Antibody substitutions at a charged site on a DUF493 protein

How can an antibody grip a surface where acidic and basic side chains lie beside hydrophobic ones? Burying a charge costs its contact with water, so a binder must supply polar partners while covering nonpolar surface. This site on a bacterial DUF493 domain-containing protein posed that problem.

Target sequence: MIDTEFRSEERFARLSIAYDTAEEKECVSSHVDSIIAKYARKPEEIYTTKVANGKEVLVIEYHDCDRQTGDIFEEIMKSLNITCCS

Starting antibody Fv: VH: QVQLVQSGAEVKKPGASVKVSCKASGYTFTDYPIHWVRQAPGQGLEWMGETRSVPSLITYNEKFKGKATMTRDTSTSTAYMELSSLRSEDTAVYYCTILPGIKDPENYWGQGTLVTVSS VL: DIVMTQTPLSLSVTPGQPASISCRSSQSLEDADGEILLEWYLQKPGQSPKLLIYKVSNRYSGVPDRFSGSGSGTGFTLKISRVEAEDVGVYYCFQSTYYPLTFGGGTKLEIK

Co-folded model of the target and the binder:
């Protein structure tokens, strides 16, 4: 199951994407990479980590809060819901 | 053909809350962010926040965090803004609007909703 | 927050004469892709604001060609080549590149 969390703070905006399987991981990372590649605006940080329940999470952070960042996150979340969520 | 139709004027006492509705028609509701803008009597325009088709993607002007709660109901093509703990300073006309984005120049405004807070 | 400063606060113009309204931002409005989301709105008395110009210089659909916008960096201008009676109202510049989105303080245009 792919699950997402958006957090907006004064200095950054963060999208966290949790997944369970290697198939979901590949789908998530492929779509995220494809969408980010379309924009000159790149995340300051993009990494994977584990959260308290042991799930692996892809984290994407932008450190300036512009309108383009909102568009990028919305495109990612919509794409994952249509293509990777089953 | 695109329309944003807002709920009617409200008169409230300090401490109450109010929920303003904004019903969209003439387009696919999920295609555009909905913004909220306020205008106090005799004053300029002030951006309050933005909702997107993904419900968790809400960006508030920090000035209104804790005051305003913005939601969407896609089944009725309606956006909502709730203002809590009303004070006389919250007296204003509140607009819902579609504003130009990076790729899409669309612009539509609701007719505005006057919220009057008086003791 | 990006502060948008409009000048003048008001102006009174004889019909048929030009008008110019200035807007200055406290920071650059350009994003990493080179886009500048700077808009001009007109609010006529008792009405909702209406878009005139988007992305600095593009006229919105249905806006007369006597309206033009220009600028770069932090300085922006709205020009009306020949003011008409229907142009009366308050003009706002608006930046929507960076959150929070911010309006200028407004410029009231009146007919002499």
């Amino acid at each position: 199951m792919i699950d997402t969390e958006f957090r907006s703070e004064e200095r950054f905006a963060r999208l966290s994407i949790a997944y369970d399987t290697a198939e979901e991981k590949e789908c998530v990372s492929s779509h995220v990479d494809s969408i980010i590649a379309k924009y000159a605006r790149k995340p300051e940080e993009i990494y994977t980590t584990k959260v308290a329940n042991g799930k692996e999470v892809l984290v994407i952070e932008y450190h300036d809060c512009d309108r383009q960042t909102g568009d990028i996150f919305e495109e990612i979340m919509k794409s994952l819901n249509i293509t990777c969520c089953s | 053909q695109v329309q944003l139709v807002q709920s009617g004027a409200e008169v409230k006492k300090p401490g109450a809350s109010v929920k303003v509705s904004c019903k969209a028609s003439g387009y696919t509701f999920t295609d555009y962010p909905i913004h909220w803008v306020r205008q106090a009597p005799g004053q300029g325009l002030e951006w309050m926040g933005e909702t997107r088709s993904v419900p968790s993607l809400i960006t508030y002007n920090e000035k209104f965090k804790g005051k305003a709660t913005m939601t969407r109901d896609t089944s009725t093509s309606t956006a909502y803004m709730e203002l809590s703990s009303l004070r006389s300073e919250d007296t204003a006309v509140y607009y819902c609007t579609i504003l130009p984005g990076i790729k899409d120049p669309e612009n539509y405004w609701g007719q505005g909703t006057l919220v009057t807070v008086s003791s | 927050d990006i502060v948008m400063t409009q000048t003048p606060l008001s102006l009174s113009v004889t019909p048929g004469q030009p008008a110019s309204i200035s807007c200055r931002s406290s920071q650059s409005l350009e994003d990493a892709d080179g886009e500048i989301l700077l808009e001009w709105y007109l609010q006529k008395p008792g009405q909702s604001p209406k878009l005139l110009i988007y992305k600095v210089s593009n006229r919105y659909s249905g806006v007369p060609d006597r309206f033009s916008g220009s600028g770069s960096g932090t300085g922006f201008t709205l020009k009306i080549s020949r003011v008409e009676a229907e142009d009366v109202g308050v003009y706002y510049c608006f930046q929507s590149t960076y959150y929070p989105l911010t309006f200028g303080g407004g410029t009231k245009l009146e007919i002499k």

All structures and binding outcomes here were computed, and none was tested by experiment. Numbering is sequential along each chain rather than following an antibody scheme. Binder residues are marked VH or VL, and unmarked residues belong to the target. Each design was made from the best one so far, the incumbent.

1. With L to M at VH position 57 and D to N at VL position 31, predicted affinity rose, and this design became the incumbent. The methionine, in CDR-H2, kept leucine's contacts with F6, F73, E74 and M77 and added G70. VL N31 still only grazed D66 and Q68, though removing a negative charge near D66 may have eased repulsion. Either substitution could have been responsible.

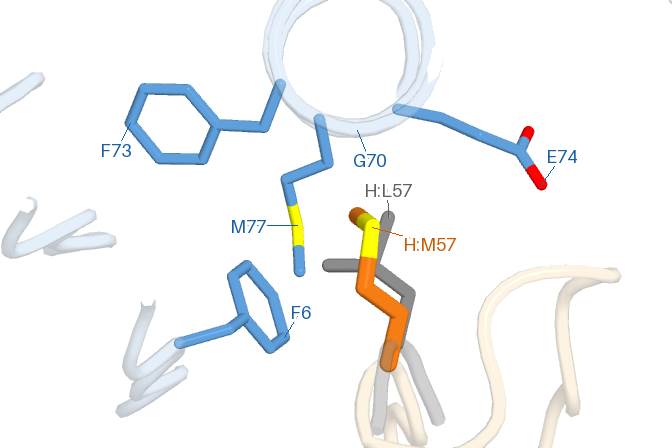
L to M at VH position 57 is shown near F6, G70, F73, E74 and M77, with the old side chain gray, the new one orange and target residues blue. The close-ups each come from a single predicted structure, whose polar contacts are dashed; the discussion ignores those that don't recur across predictions.

2. The substitutions S to A at VH position 56 and D to L at VL position 33 greatly reduced predicted affinity. VH position 56 stayed at the fringe of F6. In CDR-L1, leucine touched Y39, A40 and Q68 but could not make aspartate's hydrogen bonds to Q68 and the A40 backbone, a plausible cost.

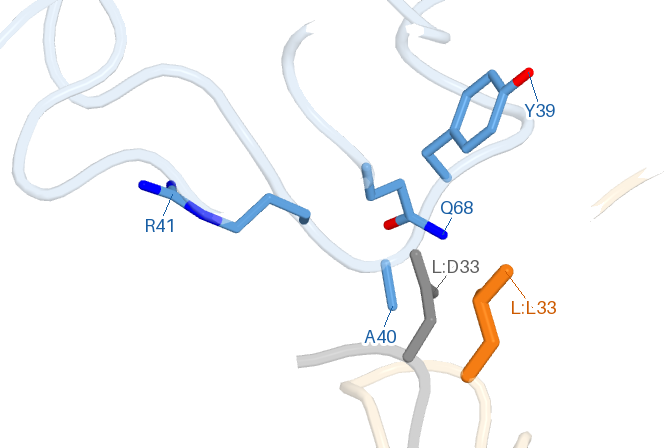
D to L at VL position 33 is shown near Y39, A40, R41 and Q68.

3. Incorporating D to Y at VL position 33 and Y to F at VL position 99 was predicted to reduce affinity sharply. The hydrogen bonds of VL D33 vanished again. In CDR-L3, phenylalanine retained R67 but lost contact with C65 and D66, including a backbone hydrogen bond to C65.

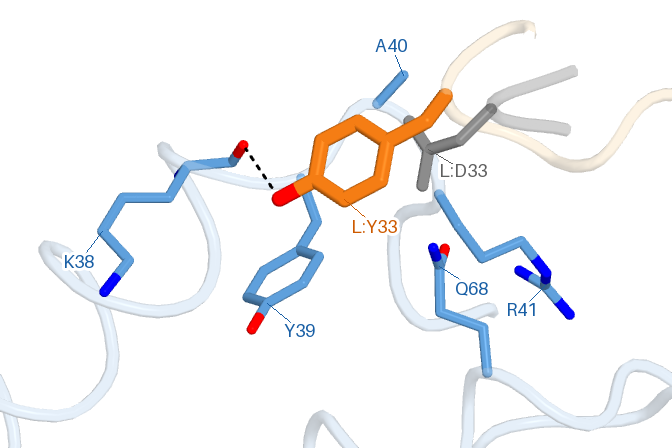
D to Y at VL position 33 is shown near Y39, A40 and Q68.

4. Between the incumbent and a design with I to L at VH position 58 and Y to H at VL position 99, the better predicted binder was the incumbent. The leucine only skimmed F6 and S8. Histidine kept the C65 backbone bond but lost tyrosine's packing against C65 and D66, and R67 lost its salt bridge to VH E50.

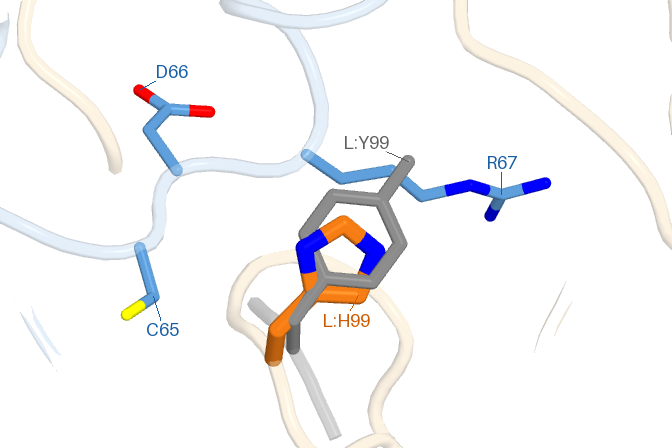
Y to H at VL position 99 is shown near C65, D66 and R67.

5. A design with I to V at VH position 102 and Y to R at VL position 98, modelled on the target, seemed to bind about as well as the incumbent, which was retained. Valine gave up the CDR-H3 contact with Q68, while arginine exchanged packing against C65 and D66 for a D66 salt bridge. The effects may have been small or offsetting.

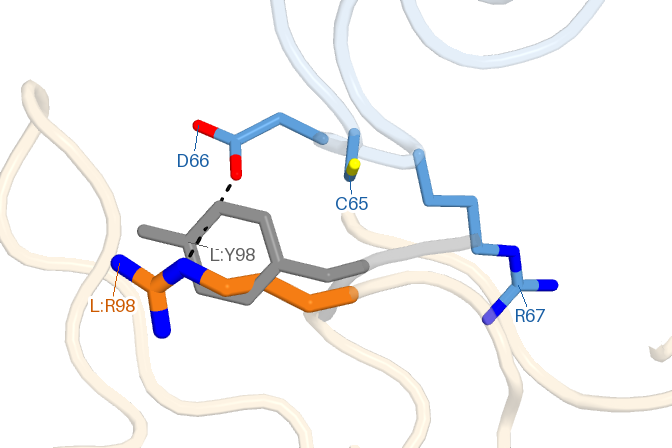
Y to R at VL position 98 is shown near C65, D66 and R67.

6. D to E at VL position 33 with L to I at VL position 37 left predicted binding basically unmoved, and neither was kept. Glutamate hydrogen-bonded to the backbone of A40 and R41, suggesting that either acid could serve this target loop. VL position 37 remained marginal to R67.

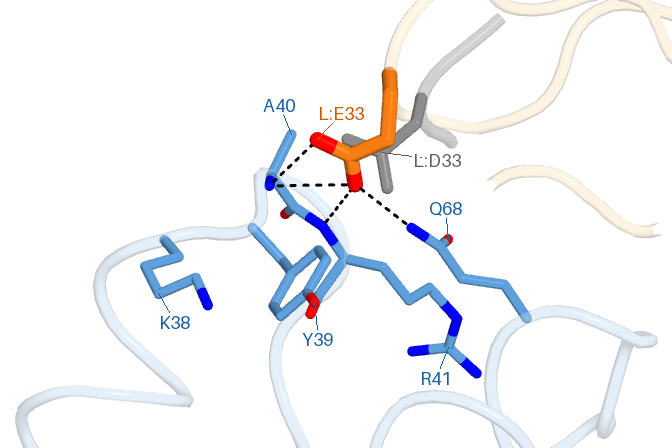
D to E at VL position 33 is shown near Y39, A40, R41 and Q68.

7. With R to I at VH position 52 and L to F at VL position 37, predicted affinity fell steeply. Isoleucine still touched G70 and E74 but forfeited salt bridges to D71 and E74 and a hydrogen bond to the R67 backbone. Those bonds probably outweighed any repulsion between VH R52 and R67. The phenylalanine found no lasting contact.

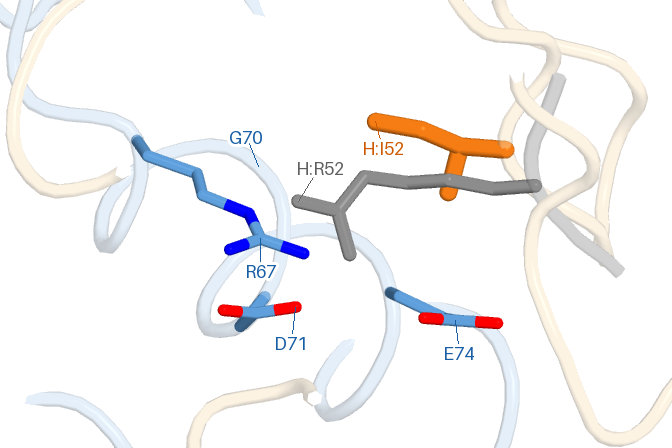
R to I at VH position 52 is shown near R67, G70, D71 and E74.

8. The substitutions P to W at VH position 100 and D to I at VL position 33 greatly reduced predicted affinity. The proline backbone had hydrogen-bonded to R67, and the aspartate to A40 and Q68. The new complex could not be modelled reliably, so its contacts offered no explanation.

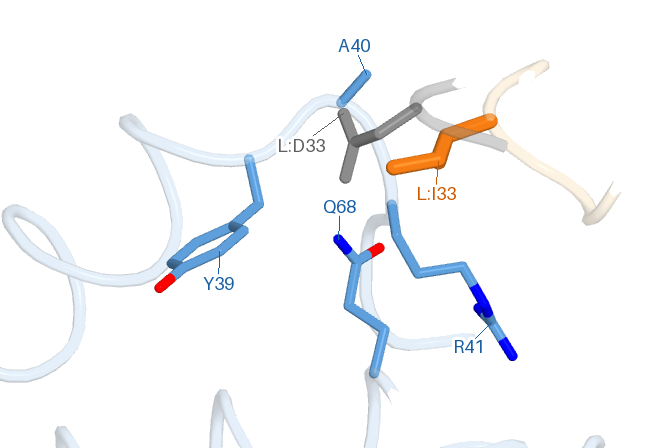
D to I at VL position 33 is shown with Y39, A40, R41 and Q68.

9. Incorporating D to W at VL position 33 and S to D at VL position 96 was predicted to weaken binding severely. VL D96 formed a salt bridge with R67 in place of serine's hydrogen bonds, while tryptophan lay against Y39 and A40 without bonding to them. The antibody also shifted on the target, perhaps to accommodate the larger ring.

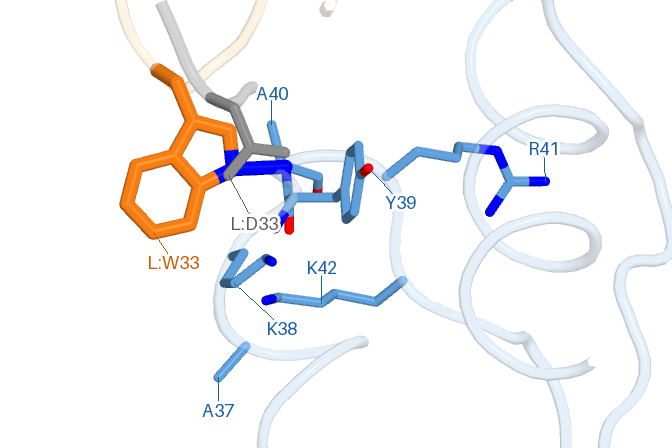
D to W at VL position 33 is shown near Y39, A40 and R41, with the old binder laid onto the new pose.

10. Between the incumbent and a design with L to G at VH position 99 and Y to H at VL position 99, neither was clearly the better predicted binder, so the incumbent stayed. VH position 99 hardly met R67 before or after, and histidine retained only D66. New bonds from VH T30 and VH D31 to K78 may have offset the losses, which included the VH E50 salt bridge.

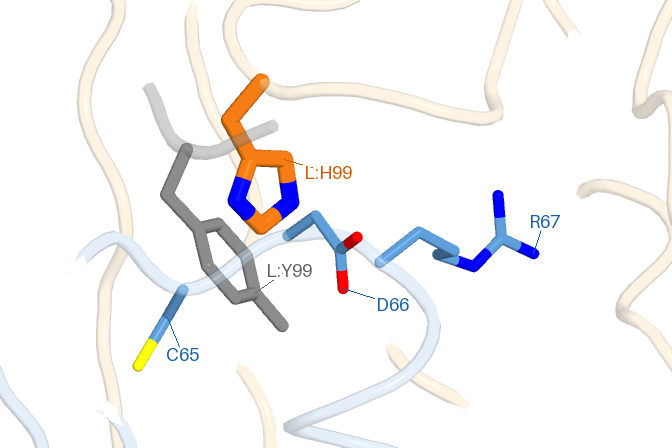
Y to H at VL position 99 is shown beside C65, D66 and R67.

11. A design with T to W at VH position 59 and I to K at VH position 102, modelled on the target, seemed a stronger binder and became the incumbent. Threonine had merely brushed F6 and S8, whereas tryptophan spread across F6, S8, A13, C65, T69, G70 and F73. Lysine largely let go of Q68. Covering this partly hydrophobic patch plausibly helped, although neither substitution was tried alone.

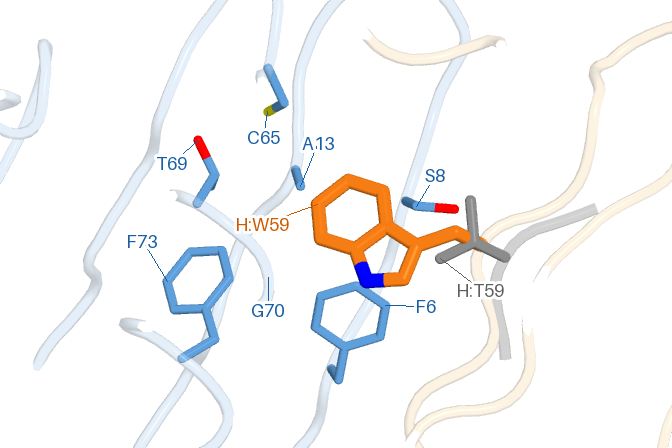
T to W at VH position 59 is shown near F6, S8, A13, C65 and F73.

12. S to I at VH position 53 with T to I at VL position 97 pushed predicted binding downward. VH S53 had hydrogen-bonded to E74 and K78 on the target helix, and its replacement made no stable contact, a likely cost. VL position 97 kept its bond to R67, which ran between backbones and needed no hydroxyl.

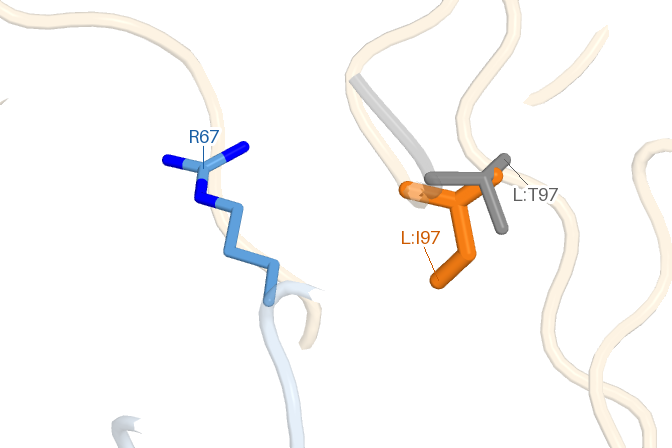
T to I at VL position 97 is shown near R67.

13. With S to L at VH position 56 and Y to F at VL position 98, predicted affinity stayed about where it was, and the incumbent stood. Leucine lost only a glancing contact with F6. Phenylalanine rested against D66 as tyrosine had, suggesting that the hydroxyl was dispensable.

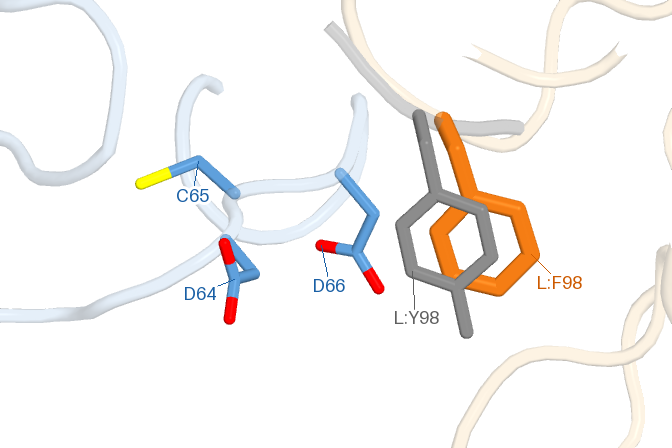
Y to F at VL position 98 is shown near D64, C65 and D66.

14. The substitutions E to A at VH position 50 and Y to R at VL position 98 greatly reduced predicted affinity. Alanine removed the charge paired with R67, and arginine replaced a ring lying against D66. That arginine had been tolerated in design 5, casting suspicion on the alanine, but no dependable structure emerged to check this.

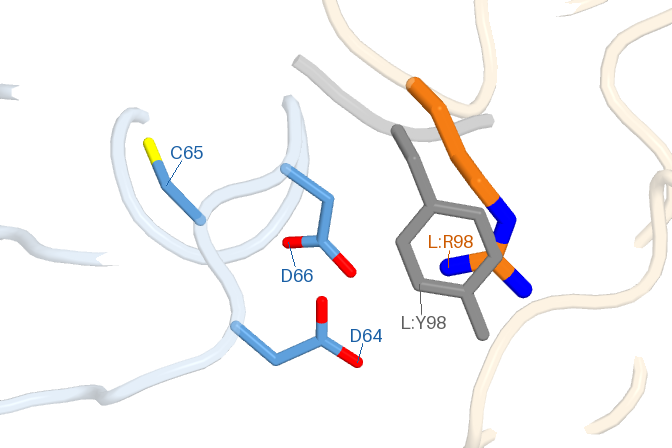
Y to R at VL position 98 is shown with D64, C65 and D66.

15. Incorporating K to I at VH position 102 and Y to F at VL position 98 was predicted to boost affinity, and both were carried forward. The restored isoleucine regained Q68, phenylalanine kept D66, and VL N31 gained a hydrogen bond to D66. The phenylalanine's neutral showing in design 13 hinted at a role for isoleucine without isolating it.

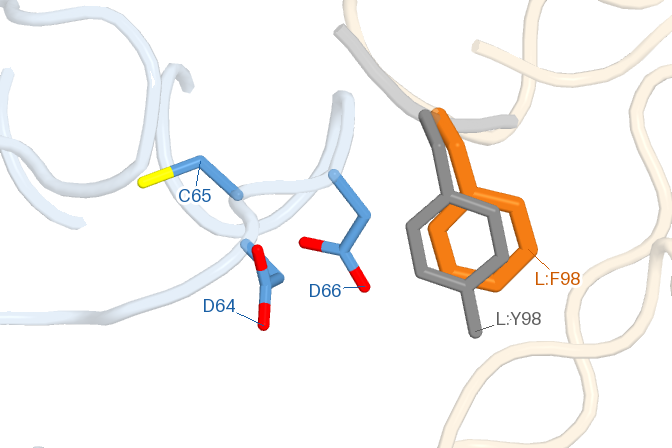
Y to F at VL position 98 is shown beside D64, C65 and D66.

16. Between the incumbent and a design with W to Q at VH position 59 and Y to K at VL position 99, the better predicted binder was the incumbent by far. Glutamine touched F6 and hydrogen-bonded to S8 but abandoned A13, C65, G70 and F73. Lysine lost tyrosine's hold on C65 through R67. Flexible polar chains apparently made poor replacements for this pair of rings.

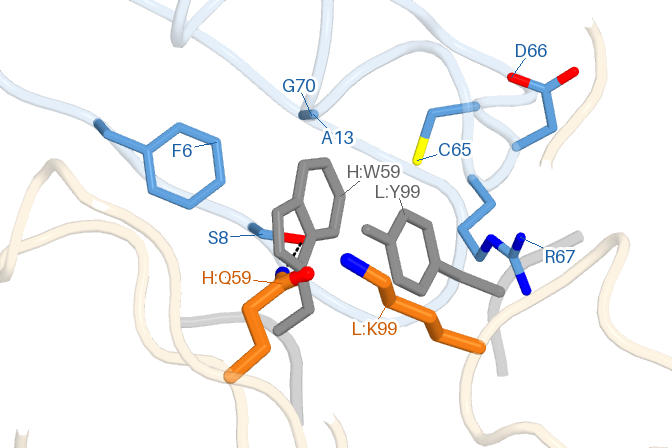
W to Q at VH position 59 and Y to K at VL position 99 are shown near F6, S8, C65, R67 and F73.

17. A design with M to L at VH position 57 and Y to F at VL position 60, modelled on the target, seemed a weaker binder. Leucine kept F6, F73 and E74 and added M77, while VL position 60 made no lasting contact in either form. These contacts did not explain the decline, though nearby VH V54 lost E74 and K78, and VH I58 lost a backbone bond to S8.

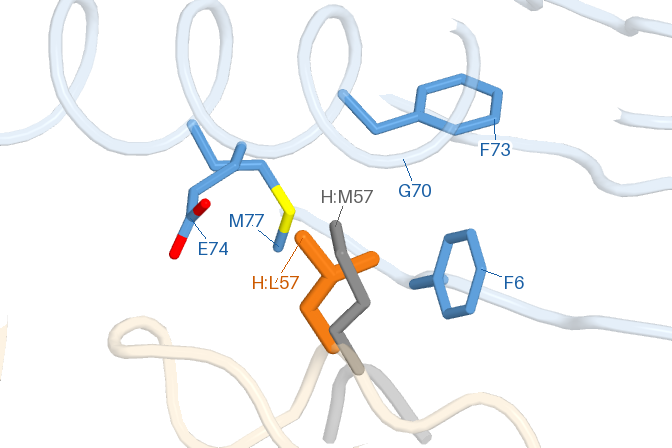
M to L at VH position 57 is shown near F6, F73, E74 and M77.

18. N to A at VL position 31 with S to K at VL position 96 pushed predicted binding far downward. The substitutions removed side chains that hydrogen-bonded to D66 and R67, respectively. Lysine may also have repelled R67, but the modelled complex was too uncertain to tell.

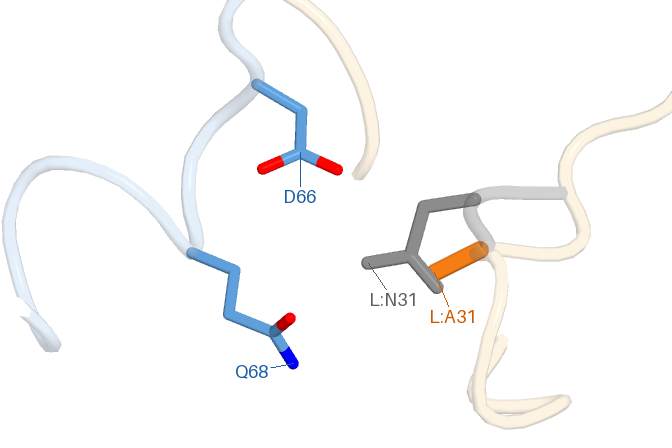
N to A at VL position 31 is shown with D66 and Q68.

Design 15 was the best overall, with a confidently modelled interface and far better predicted binding than the start. It carried L to M at VH position 57, T to W at VH position 59, D to N at VL position 31 and Y to F at VL position 98.

Final antibody Fv: VH: QVQLVQSGAEVKKPGASVKVSCKASGYTFTDYPIHWVRQAPGQGLEWMGETRSVPSMIWYNEKFKGKATMTRDTSTSTAYMELSSLRSEDTAVYYCTILPGIKDPENYWGQGTLVTVSS VL: DIVMTQTPLSLSVTPGQPASISCRSSQSLENADGEILLEWYLQKPGQSPKLLIYKVSNRYSGVPDRFSGSGSGTGFTLKISRVEAEDVGVYYCFQSTFYPLTFGGGTKLEIK

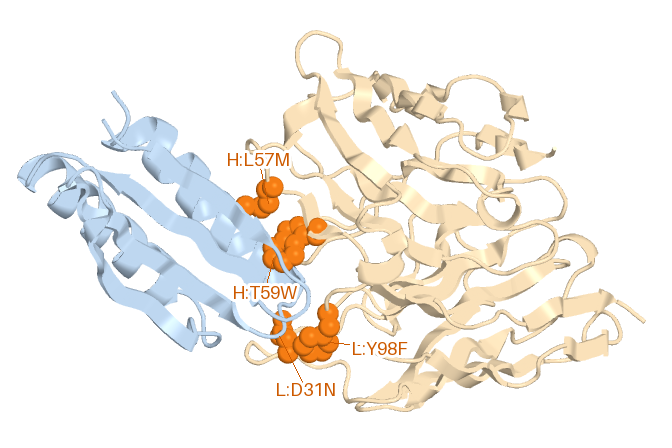
The final complex is shown with the target pale blue, the binder pale orange and side chains that differ from the start as orange spheres.

Since substitutions came in pairs, preferences at single positions remain inferences. The predictions favored hydrophobic cover over F6 and F73 from VH M57 and VH W59, with VH I102 against Q68 and VL Y99 along C65 through R67. Around R67 they favored acidic VH E50, small polar VL S96, and backbone bonds from VH P100 and VL T97. VH R52 suited the acids D71 and E74, VH S53 offered a hydroxyl to E74 and K78, and neutral VL N31 suited D66. VL position 98 was more forgiving. The predictions argued against stripping away the polar partners, placing lysine at VL position 96, or using a hydrophobic or aromatic residue at VL position 33, where they favored an acid able to bond to the A40 backbone.